Designing a nanobody against a Myxococcota ABM domain protein

A tryptophan on a beta strand, right next to a glutamate, is the landmark of this site on an ABM domain-containing protein from Myxococcota. The binder is a nanobody, and all the structures and binding effects below come from computation, with nothing measured.

Target: MANMVIAVYRPREGHEARLLEVVREHVPALRRLGLATARPPVVLRAKDGSLLEIFEWVSAEAVEKAHHHPEVQKLWARFEEVCEWTPLGALEEAKVPFSHFDLVEF

Starting nanobody: EVKLVESGGGLVQPGGSLRLSCAASGSISNLYIMGWYRQTPGKQRDLVADIKVRGSTNYGDSVKGRFTISRDNTKNTVYLQMNSLKPEDTAVYYCYGARPGGRPYWGQGTQVTVSS

Structure prediction before any mutation:
């Protein structure tokens, strides 16, 4: 069963542009590998510079396959170089109703 | 399949110490984050502490300065050193962990009771 996910990337100081490059490549790579659906991702920027990527896995099995796929592992290692994955709740926007973000387009 | 196994809970007097352990088993080799939540009956689970693979930590306000989280990445094991325990720390403590992009895994929970 397909499922939506919100990933939050807090860029390491000085790596904001590199993070954007990795995010641009992320869902297209997953789609090419059959792991993400054709649903376009939504990418948002929070006030603290974090990026949110909202996308759809084709299934729970796709997540498991991703963890064992060498190409995905390399891509996620690039994320580790430029950012930290953080909880959605750590964002200031998560503390209020009607959270507002800037849209990021590629 | 990933299975999280907690140990180290028990009964302790106020002011005492306990050390919790949680080991991940199965084929998983890269938990990005591991940590602990606690729950009292009728309440939601509250964050106690978590630690990321590179060592970045996060603590709940009520335990900051008293509890220390650490991890051994080669064993996929997380530890919680709990010092200066108070009756308010009484709860079921749940280990959790997550891989990048994945849903969190939860342990079965271990009871910590702080009582005279």
């Amino acid at each position: 069963m397909a499922n939506m996910v919100i990933a939050v990337y807090r860029p390491r100081e000085g790596h904001e542009a590199r993070l954007l490059e990795v995010v641009r490549e992320h869902v297209p790579a997953l789609r090419r590998l059959g792991l993400a659906t054709a649903r376009p991702p939504v990418v948002l920027r929070a006030k603290d510079g974090s990026l949110l990527e909202i996308f759809e896995w084709v299934s729970a099995e796709a997540v498991e396959k991703a963890h064992h796929h060498p190409e995905v592992q390399k891509l996620w290692a690039r994320f580790e170089e430029v950012c930290e994955w953080t909880p959605l709740g750590a964002l200031e926007e998560a503390k209020v109703p009607f959270s507002h973000f800037d849209l990021v387009e590629f | 399949e990933v299975k999280l196994v907690e140990s180290g809970g028990g009964l302790v007097q106020p002011g005492g110490s306990l050390r919790l352990s949680c080991a991940a088993s199965g084929s998983i080799s890269n938990l990005y984050i591991m940590g602990w939540y606690r729950q009292t009956p009728g309440k939601q689970r509250d964050l106690v502490a978590d630690i990321k693979v590179r060592g970045s930590t996060n603590y709940g306000d009520s335990v900051k300065g008293r509890f220390t989280i650490s991890r051994d990445n080669t064993k996929n094991t997380v530890y919680l050193q709990m010092n200066s325990l108070k009756p308010e720390d009484t709860a079921v403590y749940y280990c959790y962990g997550a891989r990048p992009g994945g849903r969190p895994y939860w342990g079965q929970g271990t009871q910590v009771t702080v009582s005279s």

Numbering is sequential along each chain, with no antibody scheme. The landmark is the target's Trp85. At the start, the binder's Tyr32 (CDR1) and Pro100 (CDR3) rest against it, while Lys52 and Arg54 (CDR2) and Arg99 (CDR3) form salt bridges with the target's Glu84, Glu80 and Glu64, respectively. All swaps are in the binder, and each design is built on and compared with the reference, meaning the best design so far.

Design 1. Our model estimates that Pro100Ala diminishes binding. The proline lies against the target's His67, Trp76 and Trp85, and its backbone hydrogen-bonds to His67. With alanine, the binder cannot be placed reliably. The smaller, more flexible residue probably covers those rings less well, so proline stays.

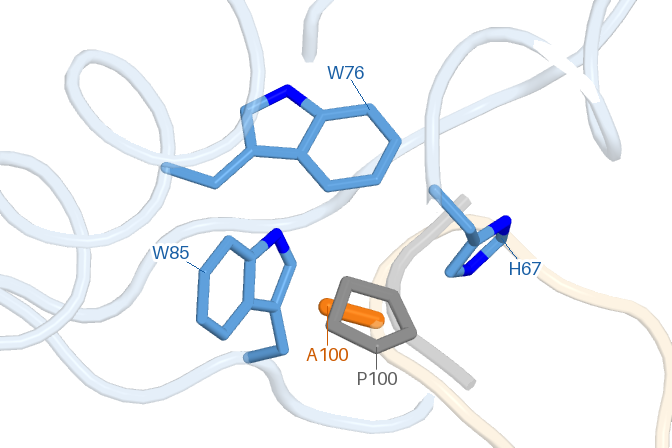
Pro100Ala near His67, Trp76 and Trp85, with the old side chain gray, the new one orange and target residues blue, as in all close-ups. Throughout, dashed lines are the polar contacts of just the one model drawn; the text counts only contacts that most of the models share.

Design 2. Assuming the binder acquires Arg54Met, Ser56Arg and Arg99Lys, the complex is predicted to be less stable. Methionine cannot keep Arg54's salt bridge to the target's Glu80, though lysine could in principle still pair with Glu64. Ser56 only grazes the target's Glu84. The new binding mode is too uncertain to single out a cause.

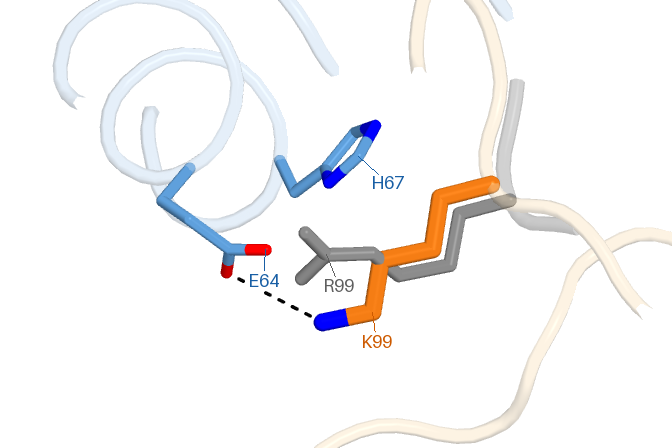
Arg99Lys beside the target's Glu64 and His67.

Design 3. I'd call Tyr32Asp, Arg54Gly and Gly102Thr a big predicted loser for binding. Tyr32 and Arg54 both lean on the target's Glu80, whereas Gly102 in CDR3 hardly reaches the target. No dependable placement emerges, but adding an acid near Glu80 while deleting its positive partner is a plausible problem.

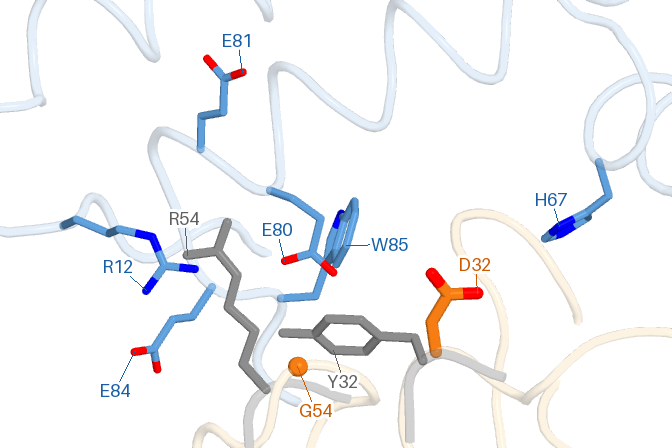
Tyr32Asp and Arg54Gly with the target's Arg12, Glu80, Glu84 and Trp85.

Design 4. The model estimates that Lys52Val, Ser56His and Arg99Thr sharply diminish binding. Valine and threonine cannot form the old salt bridges to the target's Glu84 and Glu64. With the docking unresolved and histidine arriving too, I can't say whether either bridge matters on its own.

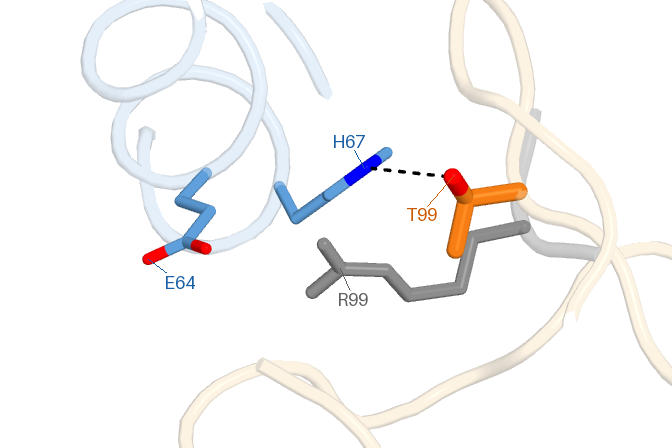
Arg99Thr near the target's Glu64 and His67.

Design 5. With Tyr32Ser, Ser56Arg and Gly102Glu, the complex is expected to be much less stable. Serine removes the ring that covers the target's Glu80 and Trp85, and glutamate brings negative charge to an already acidic site. Either could hurt, but the model settles on no clear arrangement.

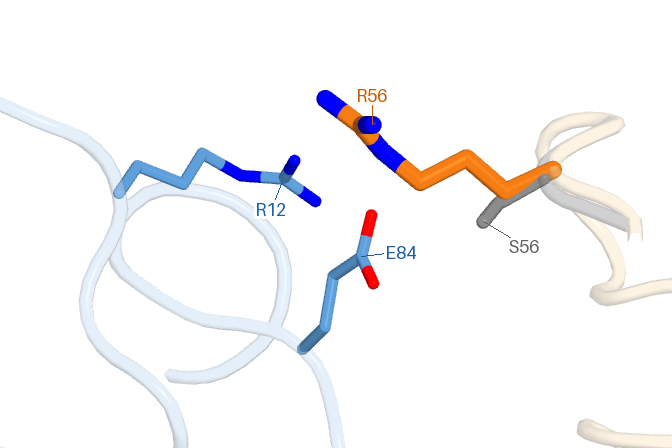
Ser56Arg near the target's Arg12 and Glu84, with the variant laid onto the earlier design's pose.

Design 6. I'd call Val53Arg, Arg99Leu and Arg103Tyr a predicted winner. In CDR2, Arg53 makes a salt bridge to the target's Glu80, which valine only brushed. In CDR3, Tyr103 hydrogen-bonds to the target's Asn3 and lies over Ala60 and Val63, while Leu99 gives up Glu64 but keeps His67. The binder's Ile28 in CDR1 also settles against His67 and His68. The swaps share the credit, and this becomes the reference.

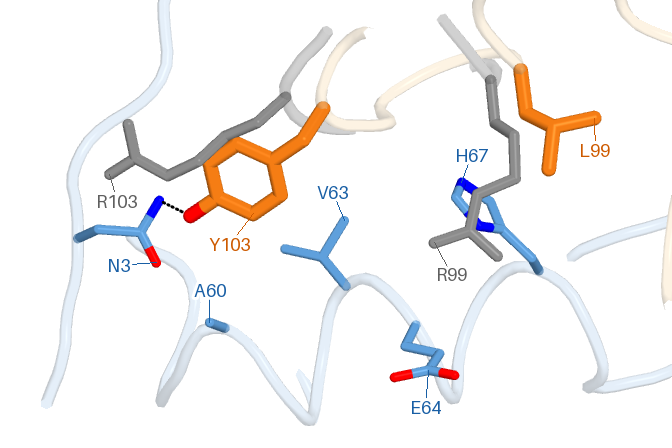
Arg103Tyr and Arg99Leu with the target's Asn3, Ala60, Val63, Glu64 and His67.

Design 7. Our model estimates that Ser27Arg, Tyr32Phe and Gly102Met greatly weaken binding. Phenylalanine lacks the hydroxyl that likely makes Tyr32's hydrogen bond to the backbone of the target's Trp85. The other swaps add bulk near the target's His68, Val63 and His67. Without a trustworthy structure, these remain only suspects.

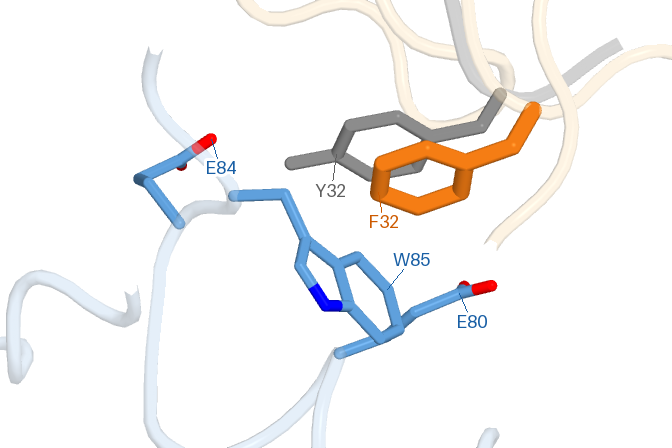
Tyr32Phe beside the target's Glu80, Glu84 and Trp85.

Design 8. Given Arg54Asn, Pro100Ile and Gly102Leu, the complex is predicted to be about as stable as before. Isoleucine keeps proline's contacts, Leu102 meets the target's Val63, and the binder's Ser56 gains a hydrogen bond to Glu84. Against that, Asn54 lets go of the target's Glu80, and the binder's Tyr103 loses its contacts. Gains and losses seem to cancel, and the reference stands.

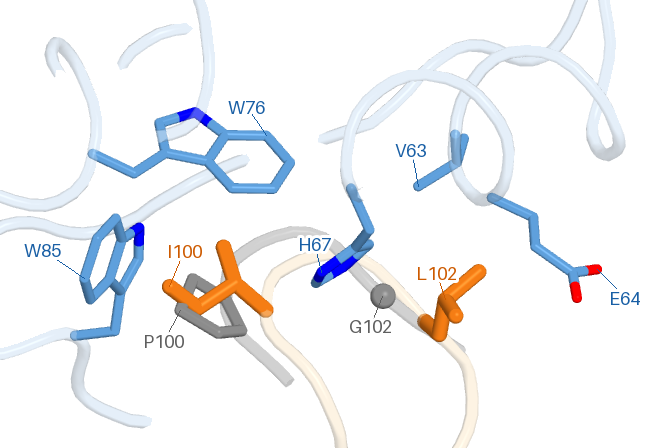
Pro100Ile and Gly102Leu with the target's Val63, His67, Trp76 and Trp85.

Design 9. I'd call Lys52Thr, Leu99Arg and Gly101Tyr a winner in the predictions. Where glycine hardly touched anything, Tyr101 in CDR3 fills a largely aromatic pocket lined by the target's Ala7, Tyr9, His26, Phe55, Trp57, Trp76 and Trp85, hydrogen-bonding to Tyr9 and Trp85. Thr52 drops the salt bridge to Glu84, though the binder's Ser56 now hydrogen-bonds there. Arg99 regains Glu64, while the binder's Ile28 loses its contacts. The pocket looks like the main gain, and all three swaps enter the reference.

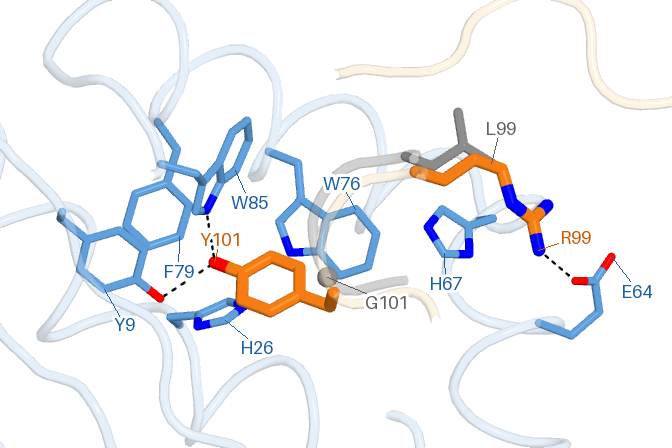
Gly101Tyr and Leu99Arg with the target's Tyr9, His26, Glu64, His67, Trp76 and Trp85.

Design 10. The model estimates that Tyr32Trp, Arg99Pro and Tyr101Ser cut binding heavily. Serine is too small to fill the pocket, proline cannot pair with the target's Glu64 and may bend CDR3, and tryptophan may crowd Trp85. The binder's position is left in doubt, so the causes can't be separated.

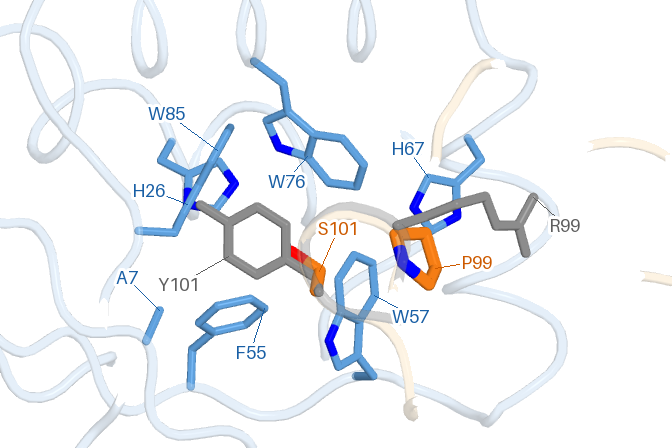
Tyr101Ser and Arg99Pro near the target's Phe55, Trp57, His67, Trp76 and Trp85, with the variant laid onto the earlier design's pose.

Design 11. If the binder takes on Tyr32Arg, Ser56Thr and Gly102Asp, the modelled complex is less stable. Arg32 pairs with the target's Glu80, but the binder's Arg53 loses that same bridge, and Tyr32's hydrogen bond to Trp85 is gone. Thr56 drops the bond to the target's Glu84, and Asp102 sits near the like-charged Glu64. The new salt bridge apparently just replaces an old one.

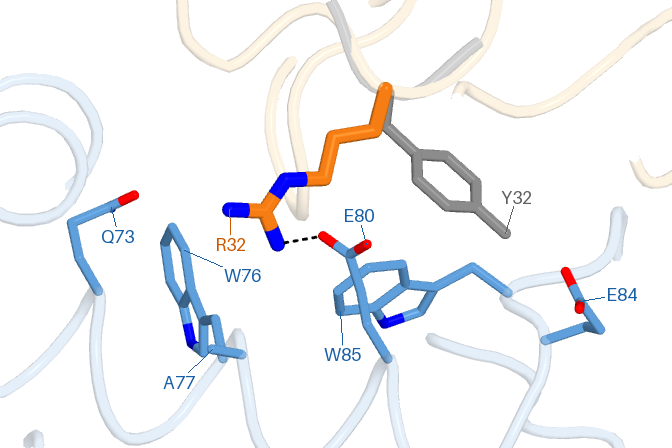
Tyr32Arg with the target's Trp76, Glu80, Glu84 and Trp85.

Design 12. I'd call Arg54Glu, Tyr101Glu and Tyr103Thr a heavy predicted loser. Glu54 pairs with the target's Arg12 but now sits near the like-charged Glu80. Glu101 hydrogen-bonds to the target's His26 and Trp76 yet touches much less of the pocket, and Thr103 loses Asn3. Burying a carboxylate among aromatic rings is probably costly.

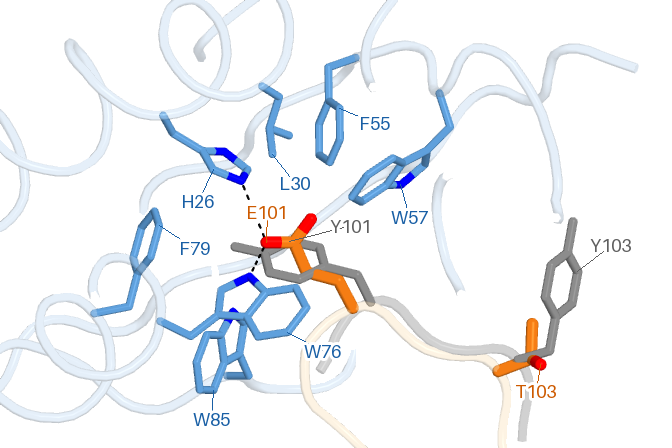
Tyr101Glu and Tyr103Thr with the target's His26, Phe55, Trp57, Trp76 and Trp85.

Design 13. Our model estimates that Ile28Val, Arg53Val and Pro100Leu diminish binding. Leucine keeps proline's contacts, and neither residue at position 28 holds the target steadily here. The visible damage centers on the target's Glu80, which loses both the Arg53 salt bridge and its contact with the binder's Tyr32. That points toward Arg53Val without proving it.

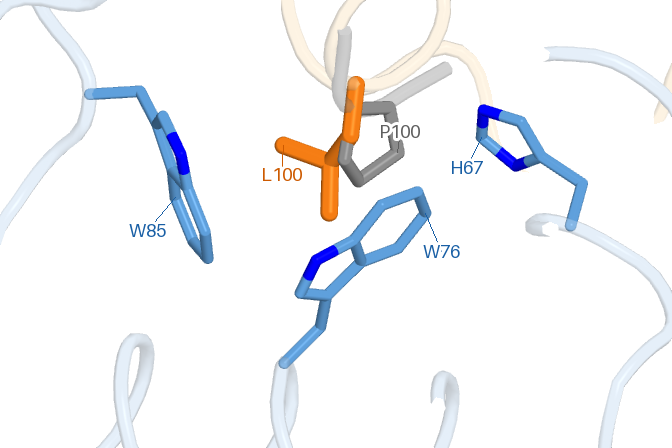
Pro100Leu against the target's His67, Trp76 and Trp85.

Design 14. Assuming Tyr32Arg, Arg99His and Gly102Ser go in, the complex is expected to be less stable. Arg32 again takes the target's Glu80 at the expense of the binder's Arg53. His99 keeps the target's His67 but loses Glu64, and the binder's Tyr101 slips off Trp85. New hydrogen bonds, from Arg32 to the target's Trp76 backbone and from Ser102 to His67, apparently don't compensate.

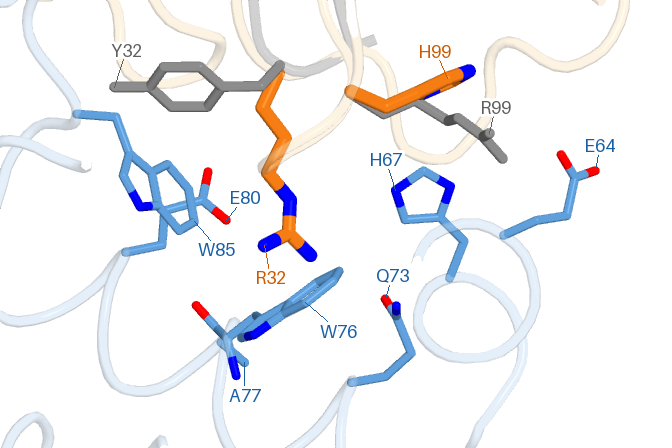
Tyr32Arg and Arg99His with the target's Glu64, His67, Trp76, Glu80 and Trp85.

Design 15. I'd call Tyr32Phe, Arg53Ser and Arg99Leu a loser for predicted binding. Phe32 still touches the target's Trp85 but without the hydrogen bond, and the binder's positions 32, 53 and 54 all lose hold of Glu80. Its Ser56 also releases Glu84, while Leu99 keeps His67 and drops Glu64. Most of the lost contacts are on the acidic patch beside Trp85, which I suspect explains the result.

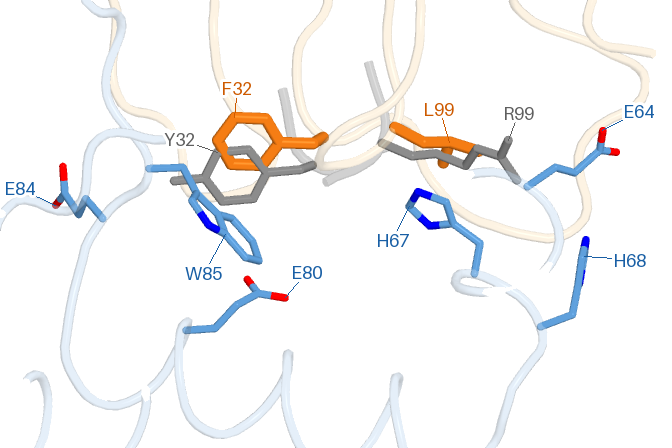
Tyr32Phe and Arg99Leu with the target's Glu64, His67, Glu80 and Trp85.

Design 16. The model estimates that Tyr101Ser alone weakens binding. Serine hydrogen-bonds to the target's Trp57 and touches Trp76, but leaves most of the pocket empty and loses the bonds to Tyr9 and Trp85. This single swap shows that tyrosine contributes in its own right.

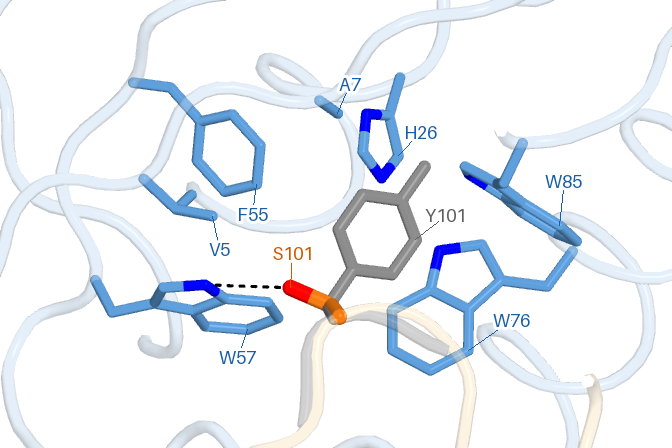
Tyr101Ser among the target's Ala7, His26, Phe55, Trp57, Trp76 and Trp85.

Design 17. With Tyr101Arg alone, the complex is predicted to be far less stable. Arginine reaches much of the pocket lining, adds the target's Phe79 and keeps a hydrogen bond to Tyr9. Even so, it costs more than serine does, probably because it buries a charge with no acidic partner. Filling the space is not enough.

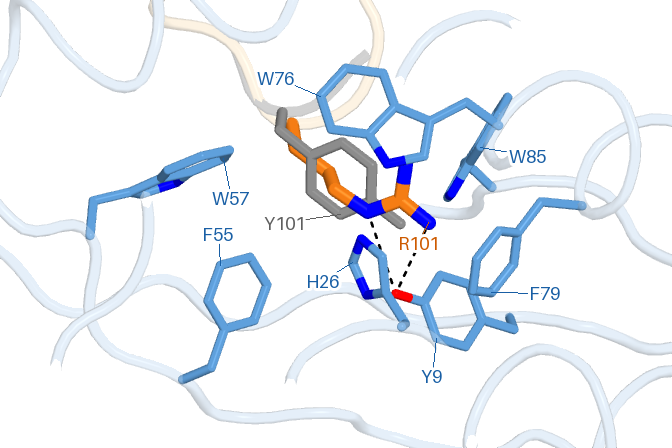
Tyr101Arg among the target's Tyr9, His26, Phe55, Trp76, Phe79 and Trp85.

Design 18. I'd call Arg99Leu on its own a predicted winner. Leucine gives up the salt bridge to the target's Glu64 and keeps His67, while the binder's Ile28 returns to His67 and His68. Nonpolar contact with those histidines seems worth more than the charge pair, suggesting that design 9 improves despite its arginine and design 15 declines despite its leucine. This becomes the reference.

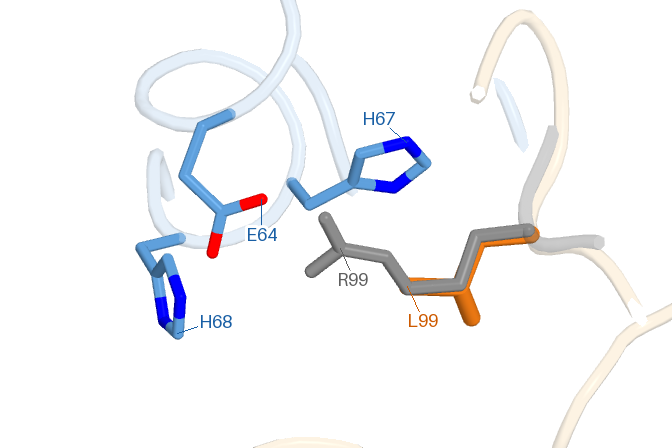
Arg99Leu with the target's Glu64, His67 and His68.

Design 18 is the best overall, with a confidently modelled interface and far better predicted binding than the start. It carries Lys52Thr, Val53Arg, Arg99Leu, Gly101Tyr and Arg103Tyr.

Final nanobody: EVKLVESGGGLVQPGGSLRLSCAASGSISNLYIMGWYRQTPGKQRDLVADITRRGSTNYGDSVKGRFTISRDNTKNTVYLQMNSLKPEDTAVYYCYGALPYGYPYWGQGTQVTVSS

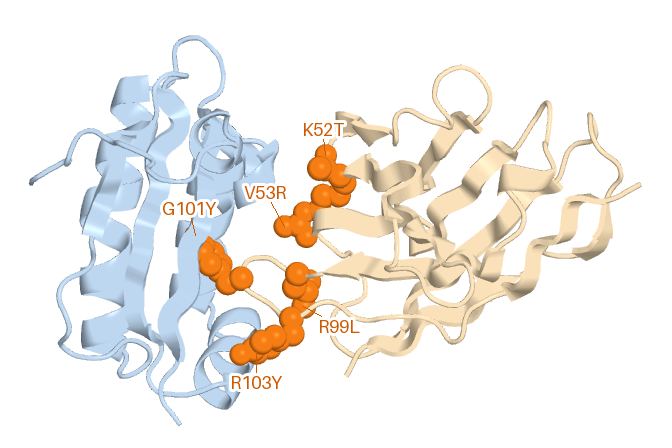
The final complex, with the target pale blue, the binder pale orange and side chains that differ from the start as orange spheres.

So what does this target want? The predictions favor tyrosine at binder position 101, a large uncharged ring that fills the aromatic pocket and hydrogen-bonds to the target's Tyr9 and Trp85. They favor leucine over arginine at 99, joining the binder's Ile28 against the target's His67. Position 100 suits proline against the target's Trp76 and Trp85, and isoleucine keeps those contacts too.

On the acidic patch, the favored set is the binder's Tyr32 bonding to the Trp85 backbone, Arg53 and Arg54 against Glu80, and Ser56 bonding to Glu84, though that evidence comes from combined swaps. The binder's Thr52 and Tyr103 are never tested alone and make no steady contact in the final model.

The predictions argue against serine or a charged residue at 101 and alanine at 100. More tentatively, they discourage replacing Tyr32, adding acids near the target's glutamates, and adding an arginine that only displaces an existing salt bridge.